This site poses a problem of mixed chemistry: arginines and acidic side chains sit among exposed leucines and an isoleucine, so a binder has to cover greasy surface while accommodating charges of both signs. The target is a DUF7344 domain-containing protein from Haloarculaceae, possibly just one domain of it, and the binder is a nanobody. All structures and binding effects here are computed, not measured.

Target: MTQIHSDTDGTLVGAVELTDSDRHRLLTDERRRIALDVLSDRPGPVHLDELATEVATRESDTAMADPSAVERAAIALHHNHLPRLAASDIVEYDPETRQVH

Starting nanobody: QVQLQESGGGLVQPGGSLRLSCTASESSGIIVIMGWYRQISGKERELVARINRVGGKTDYSDSVKGRFTITRDNTKNTVYLQMNSLKRGDTAVYYCNAVDLLGDDLDNIWGQGTQVTVSS

A model of the two together, with the target as the first chain:
């Protein structure tokens, strides 16, 4: 991503007021990073439901994510993140079995 | 910017062995693939072996299958290439490659290259 340098008022990036598009991109990148970390820690295939649960849990910084957060993560992983990672040969994803390798 | 530190090249007799290693510096993204390419004099750089961070999937060129083994130590951000049964045709400059994912961008990082010479 970008080398964001927020120096106009001497505060952190938040003081520069990110656009809605920039905020969405940053959140999407974090979810993808978490997913890769989870997958890298596992010795074998991981089912989408398990991956989504772990991703949502880490995003919420709680012991357990609520079901709607898990569902939203699963949708984003299934339709966006895993297909993109698979297209780049970073992971293998079978959308019918929903297994990630 | 991620930087790669390569080592292990040199001169070896046919039938001999060498072990290459490559360590990646800390990344603000995630290094998702590491591997080795080689450039035989007068030819284009070609894949030798690569290994995925997720699942440890490996790919080898046909010319090295059964003789070369790639492994990865995620705790050290290091990839190794064990080269056995070396042949004169394996003489080349070997380059470490890392694919760093930051946001939506894939960034290919290359090492400086290390010479492997197989000669009597």
């Amino acid at each position: 991503m970008t080398q964001i340098h927020s120096d106009t008022d001497g505060t952190l990036v938040g003081a520069v007021e990110l656009t809605d598009s920039d905020r969405h991109r940053l959140l999407t990148d974090e979810r993808r990073r978490i997913a890769l970390d989870v997958l890298s820690d596992r010795p074998g295939p991981v089912h989408l439901d398990e991956l989504a649960t772990e991703v949502a849990t880490r995003e919420s910084d709680t012991a357990m994510a609520d079901p709607s957060a898990v569902e939203r993560a699963a949708i984003a992983l299934h339709h966006n993140h895993l297909p993109r990672l698979a297209a780049s040969d970073i992971v293998e994803y079978d959308p019918e079995t929903r297994q990630v390798h | 910017q991620v930087q790669l530190q390569e080592s292990g090249g040199g001169l070896v007799q046919p039938g001999g062995s060498l072990r290459l290693s490559c360590t990646a510096s800390e990344s603000s993204g995630i290094i998702v693939i590491m591997g080795w390419y080689r450039q035989i004099s007068g030819k284009e750089r070609e894949l030798v072996a690569r290994i995925n961070r997720v699942g440890g999937k490996t790919d080898y060129s046909d010319s090295v299958k059964g003789r070369f083994t790639i492994t990865r130590d995620n705790t050290k951000n290091t990839v190794y290439l064990q080269m056995n049964s070396l042949k004169r045709g394996d003489t080349a400059v070997y380059y470490c490659n890392a694919v760093d994912l930051l946001g939506d961008d894939l960034d290919n990082i290359w090492g400086q290259g290390t010479q492997v010479t197989v000669s009597s």

Numbering is sequential along each chain, with no antibody scheme. At the outset, CDR1 meets the target's helical Arg33 and Leu36, CDR2 covers its Asp89 to Glu92 stretch, and CDR3 reaches its Arg32 and Arg84. Every swap is in the nanobody and is made on the template, the best design so far.

## Variant 1

Arg50 to Asp and Asp59 to Ser in CDR2 come with Asp105 to Phe in CDR3. Only Arg50 has a steady partner, a salt bridge to target Asp89. Per the model, these swaps probably impair recognition severely. No reliable pose emerges. An acid facing Asp89 may be repelled, though the other swaps could contribute.

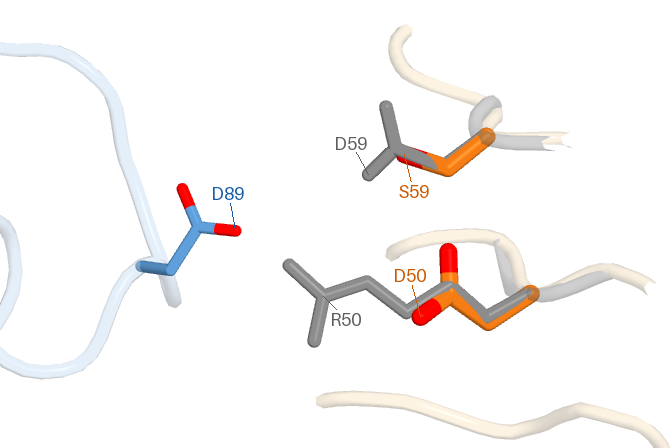
Arg50 to Asp and Asp59 to Ser near target Asp89, on the template's pose, with old side chains gray, new ones orange and target residues blue. The close-ups each come from a single predicted structure, whose polar contacts are dashed; only those that persist from model to model count as bonds in the text.

## Variant 2

Here the swaps are Asn52 to Arg, Val54 to Ile and Leu102 to Ser. Asn52 hydrogen-bonds to the backbone of target Asp89 and Ile90, Val54 rests on target Leu39 and Val91, and Leu102 is free. The predicted hold is stronger, making this the template.

Arg52 forms a salt bridge with target Asp89, lies along Ile90 to Glu92 and bonds to the Val91 backbone. Ile54 additionally reaches target Leu36, while Ser102 stays free. Charge pairing and fuller hydrophobic cover plausibly both help.

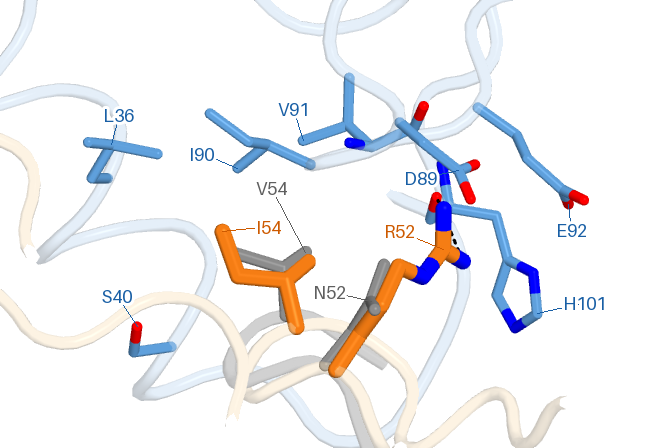
Val54 to Ile and Asn52 to Arg, with target Leu36 and Asp89 to Glu92.

## Variant 3

Ile30 to Tyr, Lys57 to His and Asp104 to Glu alter all three CDRs. Ile30 leans on target Leu36, Lys57 pairs with target Glu92, and Asp104 bridges target Arg32 and Arg84 while close to Asp29. This one is a drop, with worse predicted binding.

Tyr30 lies against target Arg33, His57 only grazes Glu92, and Glu104 keeps both the bridges and the acidic neighbour. The lost hydrophobic contact and ion pair are the likelier costs.

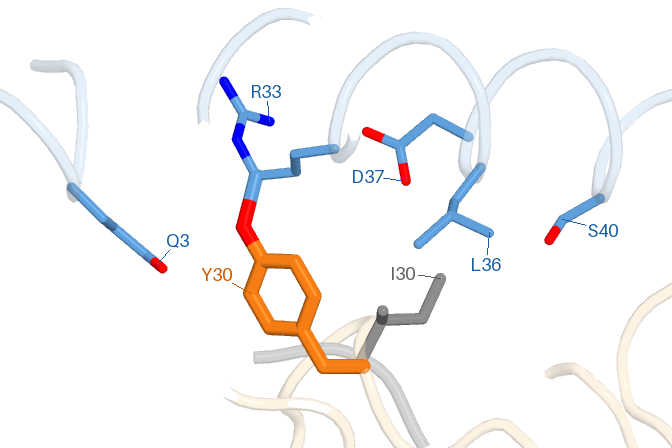
Ile30 to Tyr, with target Arg33, Leu36 and Asp37.

## Variant 4

Asp104 to Ser alone changes the acid that sits by target Arg32, Arg84 and Asp29. The model says recognition probably improves, and Ser104 enters the template. It merely brushes target Asp29 and Arg32. In this pose, escaping repulsion from Asp29 seems to outweigh the lost salt bridges.

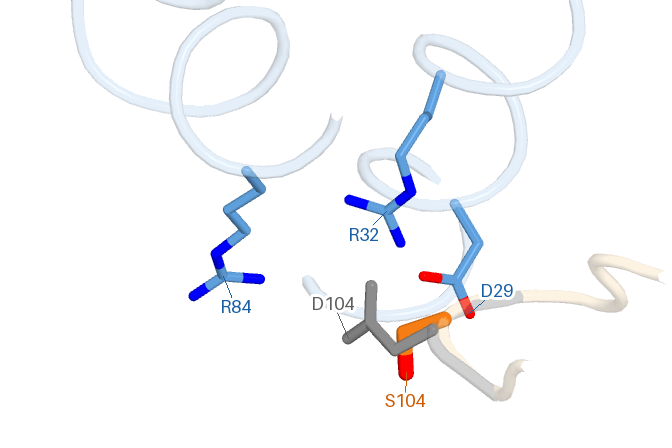
Asp104 to Ser, with target Asp29, Arg32 and Arg84.

## Variant 5

Ile54 to Leu changes the side chain nestled against target Leu36, Leu39 and Val91. In this variant the computed hold is far weaker, and the model cannot settle on a pose. These residues are isomers, so shape presumably matters: branching next to the backbone, as in Ile and Val, may suit this patch.

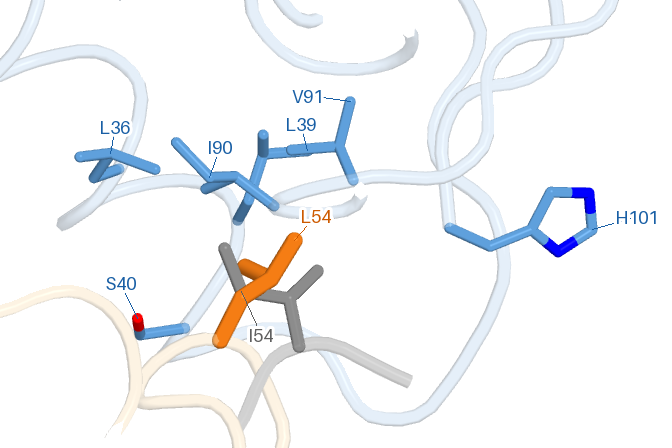
Ile54 to Leu, with target Leu36, Leu39 and Val91.

## Variant 6

Ser28 to Trp, Arg50 to Lys, Ile54 to Met and Ser104 to Arg come together. The old residues supply, respectively, a backbone hydrogen bond to target Arg33, the Asp89 salt bridge, the hydrophobic patch contact and a light touch on Asp29 and Arg32. It is a drop, predicted to bind far worse, with no dependable pose. Losing the branched residue at 54 is one suspect among several.

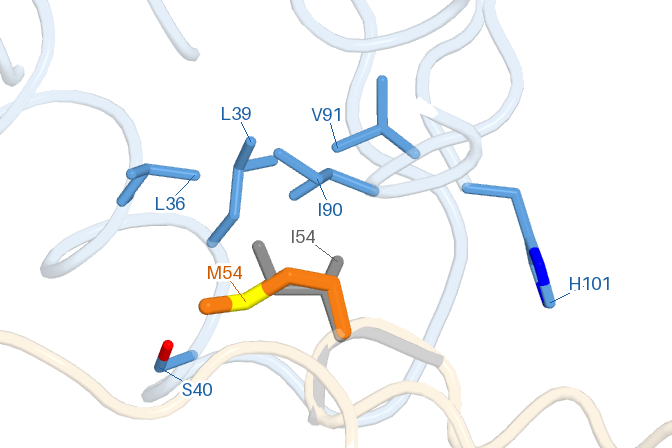
Ile54 to Met on the template's pose, with target Leu36, Leu39 and Val91.

## Variant 7

The swaps are Ser28 to Arg, Leu101 to Met and Leu106 to Glu. Ser28 bonds to target Arg33; Leu101 skims target Leu36, Leu85 and Ile90, and Leu106 skims Ser88 and Ile90. Per the model, recognition is probably about unchanged, so the template stays.

Met101 settles against target Leu36 and Ile90, and Glu106 hydrogen-bonds to Ser88. However, Arg28 gives up the Arg33 bond and Ile54 leaves Leu36, so gains and losses may cancel.

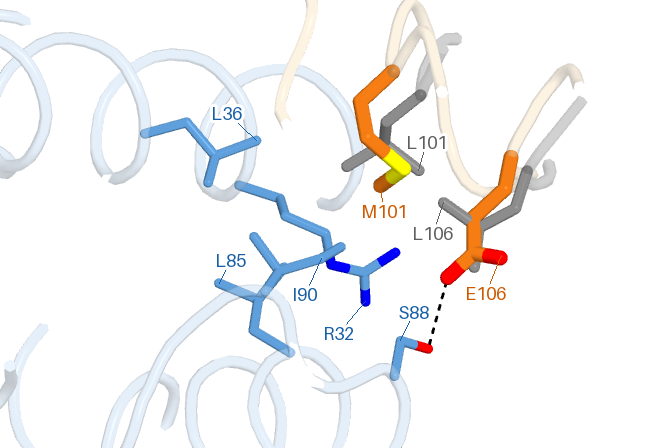
Leu101 to Met and Leu106 to Glu, with target Leu36, Ser88 and Ile90.

## Variant 8

Met34 to Lys and Asp107 to Tyr replace residues without steady contacts, while Leu101 to Met replaces one that skims the target's hydrophobic surface. The modelled hold is weaker.

Lys34 bonds to the target Ser88 backbone, Met101 contacts target Arg32, Leu36, Leu85 and Ile90, and Tyr107 stays free. Binder Ile30 loses Leu36 and Arg50 loses Asp89, but the contacts do not clearly explain the decline.

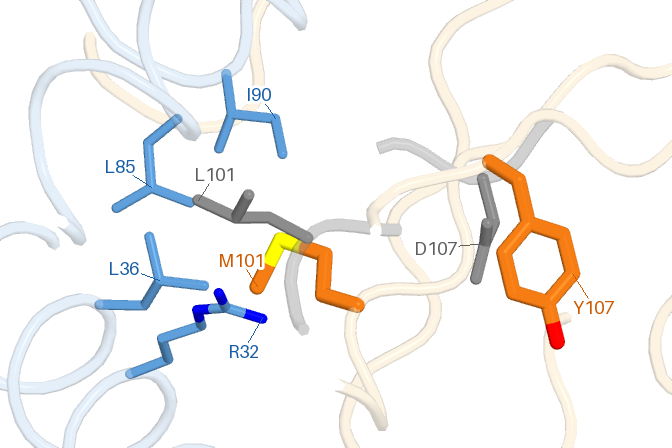
Leu101 to Met and Asp107 to Tyr, the template overlaid on the new pose, with target Arg32, Leu36, Leu85 and Ile90.

## Variant 9

Met34 to Lys and Asp100 to Leu, both at positions without steady contacts, join Ser104 to Asp and Leu106 to Glu. Ser104 brushes target Asp29 and Arg32, and Leu106 brushes Ser88 and Ile90. This is a keeper, predicted to bind better, and becomes the template.

The pose shifts. Lys34 and Glu106 both hydrogen-bond to target Ser88, Leu100 stays free, and Asp104 bonds through backbone to target Arg84. Binder Ile30 moves from Leu36 to Asp29 and Arg32, and Arg50 again loses its bridge, which is evidently dispensable here. Asp104 no longer crowds target Asp29, which may be why the acid is now acceptable.

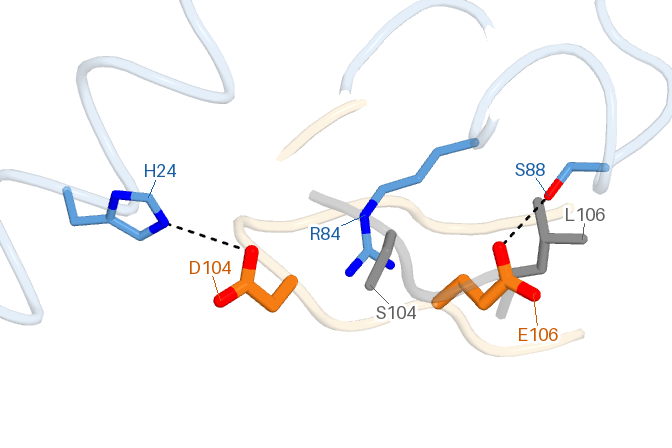
Ser104 to Asp and Leu106 to Glu, the earlier binder overlaid on the new pose, with target His24, Arg84 and Ser88.

## Variant 10

Ile30 to Pro, Leu101 to Ile, Ser102 to Tyr and Asp104 to Asn all touch the interface. Ile30 lies against target Asp29, Arg32 and Arg33, Leu101 against Ile90, and Ser102 and Asp104 bond to Asp29 and Arg84, respectively. The model suggests severely impaired recognition and finds no trustworthy pose. Proline may distort CDR1, but no swap is isolated.

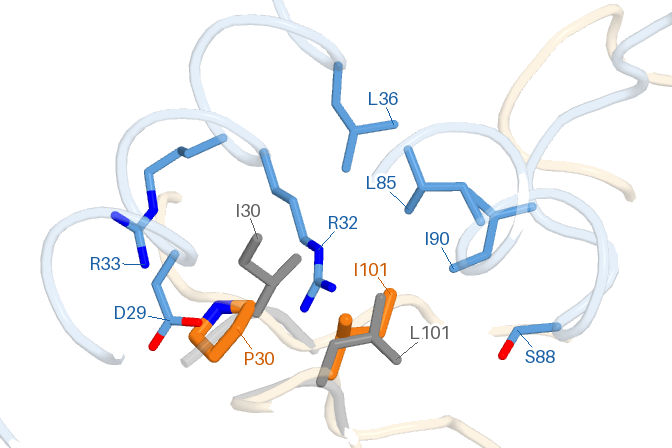
Leu101 to Ile and Ile30 to Pro on the template's pose, with target Asp29, Arg32, Arg33 and Ile90.

## Variant 11

Ser28 to Arg and Leu101 to Met return, with Asn108 to Asp. Ser28 grazes target Arg25, Leu101 rests on target Ile90, and Asn108 is free. The predicted hold is stronger, and all three enter the template.

Met101 lies against target Arg32, Arg84 and Leu85, and binder Glu106 gains a salt bridge to Arg84. These probably outweigh placing Arg28 near target Arg25; Asp108 has no steady partner. Given variants 7 and 8, any benefit from methionine seems to depend on context.

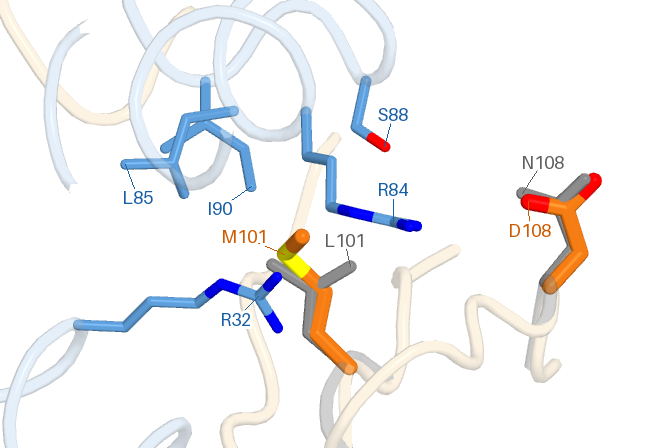
Leu101 to Met and Asn108 to Asp, with target Arg32, Arg84 and Leu85.

## Variant 12

The swaps are Gly29 to Val, Gly103 to Tyr, Asp104 to Ser and Glu106 to Arg. Gly29 makes a backbone bond to target Arg33, and Gly103 to Asp29 and Arg32. Both acids pair with target Arg84, and Asp104 also bonds to His24. It is a drop, with far worse predicted binding.

Tyr103 reaches target His24, Arg25 and Thr28, and Arg106 bonds to Ser88, but Val29 scarcely meets Arg33. Leaving Arg84 without its acidic partners is probably costly.

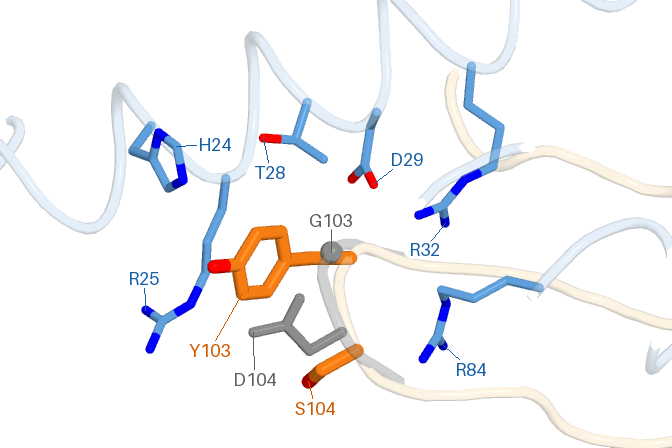
Gly103 to Tyr and Asp104 to Ser, with target His24, Arg25, Thr28 and Arg84.

## Variant 13

Gly29 to Ser, Lys34 to Tyr, Gly103 to Tyr and Glu106 to Asp change residues bonded, respectively, to target Arg33, Ser88, the Asp29 and Arg32 pair, and Arg84. Per the model, recognition probably suffers greatly.

The pose shifts, Ser29 and Tyr34 disengage, and Asp106 loses the Arg84 bridge, perhaps being too short. Tyr103's new contacts with target Arg25 and Thr28 apparently cannot compensate.

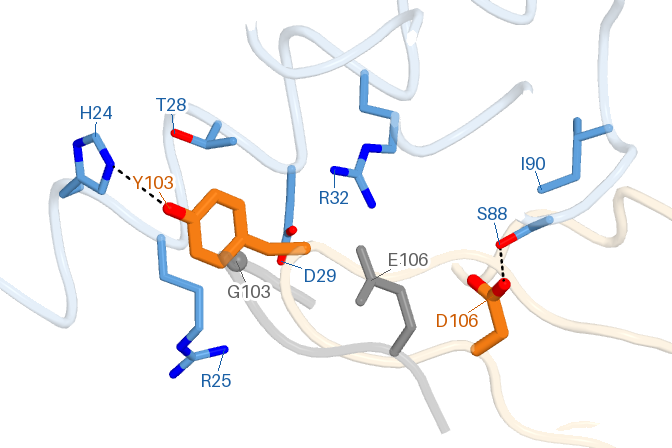
Gly103 to Tyr and Glu106 to Asp, with target Arg25, Thr28, Ser88 and Ile90.

## Variant 14

Arg28 to Leu, Gly29 to Asn and Ile30 to Arg rewrite the stretch facing target Arg25, Asp29, Arg32 and Arg33. Arg52 to Asn changes the partner of target Asp89 and Glu92. The computed hold is far weaker, with no convincing pose. Removing Arg52's salt bridges and putting Arg30 among target arginines could both hurt.

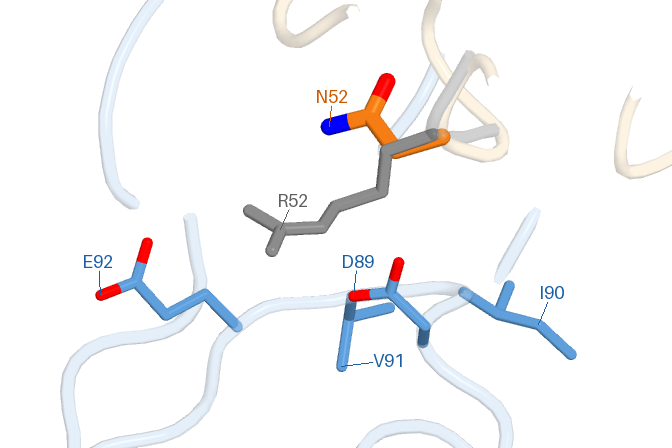
Arg52 to Asn on the template's pose, with target Asp89 to Glu92.

## Variant 15

Ile30 to Thr, Ile54 to Leu, Ser102 to Leu and Glu106 to Gln come together. The isoleucines cover the target's Arg32 region and Leu39 patch, Ser102 bonds to target Asp29, and Glu106 pairs with Arg84. This is a drop, expected to bind far worse.

Thr30 disengages, Leu102 turns to target Arg25, and Gln106 touches Arg84 without a salt bridge. Leu54 keeps target Leu36 and Ser40 but loses Leu39, Val91 and the backbone bond to Ile90, consistent with poor shape fit.

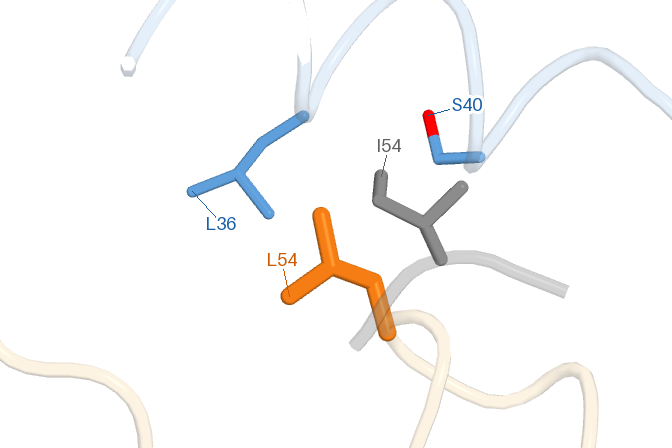
Ile54 to Leu, the template overlaid on the new pose, with target Leu36 and Ser40.

## Variant 16

Ile54 to Tyr changes the hydrophobic patch contact, Met101 to Lys the residue against target Arg32, Arg84 and Leu85, and Asp104 to Glu the partner of His24 and Arg84. The model indicates that recognition is probably badly impaired, and no pose is secure. Tyrosine may be too bulky, and lysine may be repelled by the arginines.

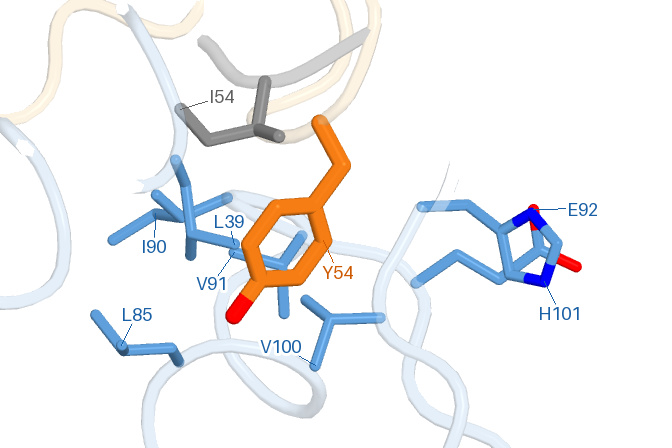
Ile54 to Tyr on the template's pose, with target Leu39, Ile90 and Val91.

## Variant 17

Ser27 to Leu and Gly29 to Thr alter residues that respectively graze and bond to target Arg33, while Asp104 to Trp replaces the partner of target His24 and Arg84. The predicted hold is weaker.

Leu27 disengages and Thr29 loses the bond. Trp104 spreads over target Thr28, Asn80, His81 and Arg84, but that surface apparently does not repay the lost polar interactions.

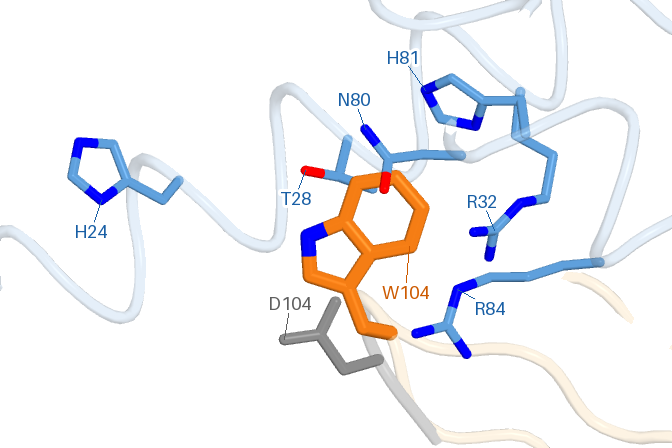
Asp104 to Trp, with target Thr28, Asn80, His81 and Arg84.

## Variant 18

The swaps are Ser27 to Asn, Ile54 to Phe and Val99 to Ile. Ser27 grazes target Arg33, Ile54 covers its patch, and Val99 rests on target Ile90. It is a drop, with worse modelled binding.

Asn27 is free, and Ile99 adds target Ser88. Phe54 keeps the side-chain contacts but loses the backbone bond to target Ile90, while binder Arg52 leaves Ile90 and Val91. The ring may push CDR2 out of place.

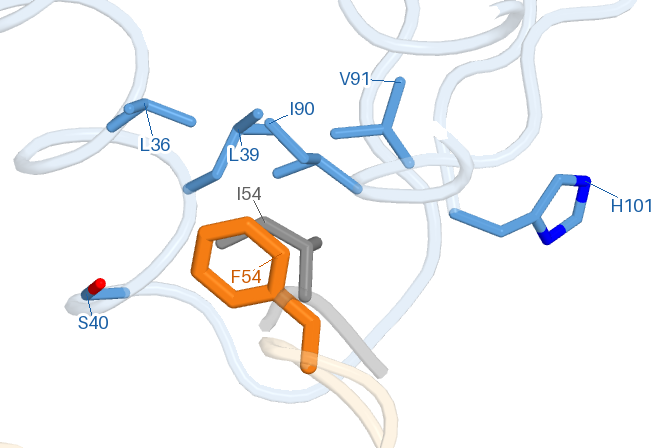
Ile54 to Phe, with target Leu36, Leu39, Ile90 and Val91.

## Variant 19

Gly29 to Lys, Met101 to Val and Asp104 to His change the bond to target Arg33, the cover over Arg32, Arg84 and Leu85, and the partner of His24 and Arg84. Per the model, recognition is probably much poorer. Lys29 disengages, Val101 reaches only target Arg84, and His104 keeps just a backbone bond to it. Lost reach and charge pairing probably both count.

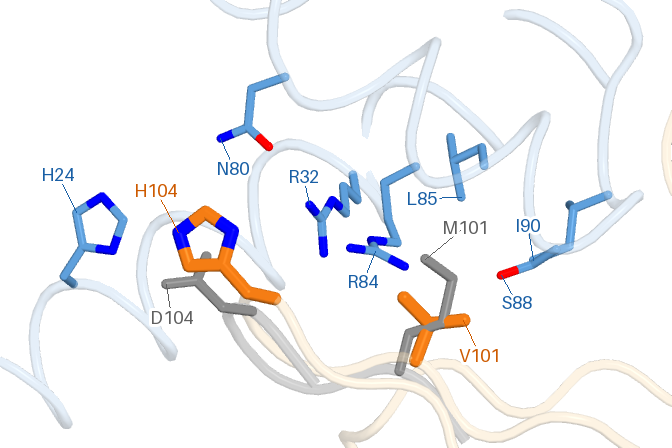
Met101 to Val and Asp104 to His, with target His24, Arg32, Arg84 and Leu85.

## What the target wants

The best design is variant 11, which also carries the swaps of variants 2 and 9, the latter reversing variant 4. It is predicted to bind far better than the start, with a confidently modelled interface.

Its sequence: QVQLQESGGGLVQPGGSLRLSCTASESRGIIVIKGWYRQISGKERELVARIRRIGGKTDYSDSVKGRFTITRDNTKNTVYLQMNSLKRGDTAVYYCNAVLMSGDDEDDIWGQGTQVTVSS

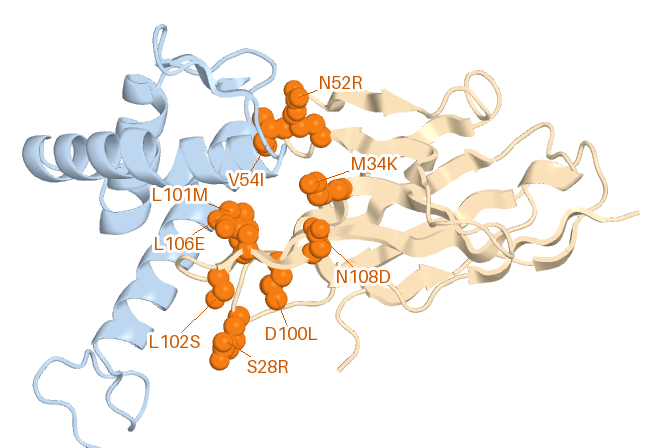
The whole final complex, target pale blue and binder pale orange, with side chains that differ from the start as orange spheres.

The predictions favor a CDR2 with Arg52 pairing with target Asp89 and Glu92, and a compact, branched Ile54 against target Leu36, Leu39 and Val91. Leucine at 54 is the clearest thing to avoid, and variants with Met, Tyr or Phe there also fare worse.

In CDR3, they favor a long, flexible Met101 over target Arg32, Arg84 and Leu85, with Asp104 and Glu106 paired to Arg84, provided the pose keeps Asp104 clear of target Asp29. Small Ser102 and Gly103 hydrogen-bond to that aspartate. In CDR1, they favor Gly29 bonded to target Arg33, aliphatic Ile30 beside it, and Lys34 reaching the target Ser88 backbone.

Most of these preferences rest on grouped swaps and are less certain than the one at 54. With that caveat, the predictions argue against enlarging the glycines, adding positive charge to CDR3 near the target's arginines, or trading polar bonds for aromatic bulk.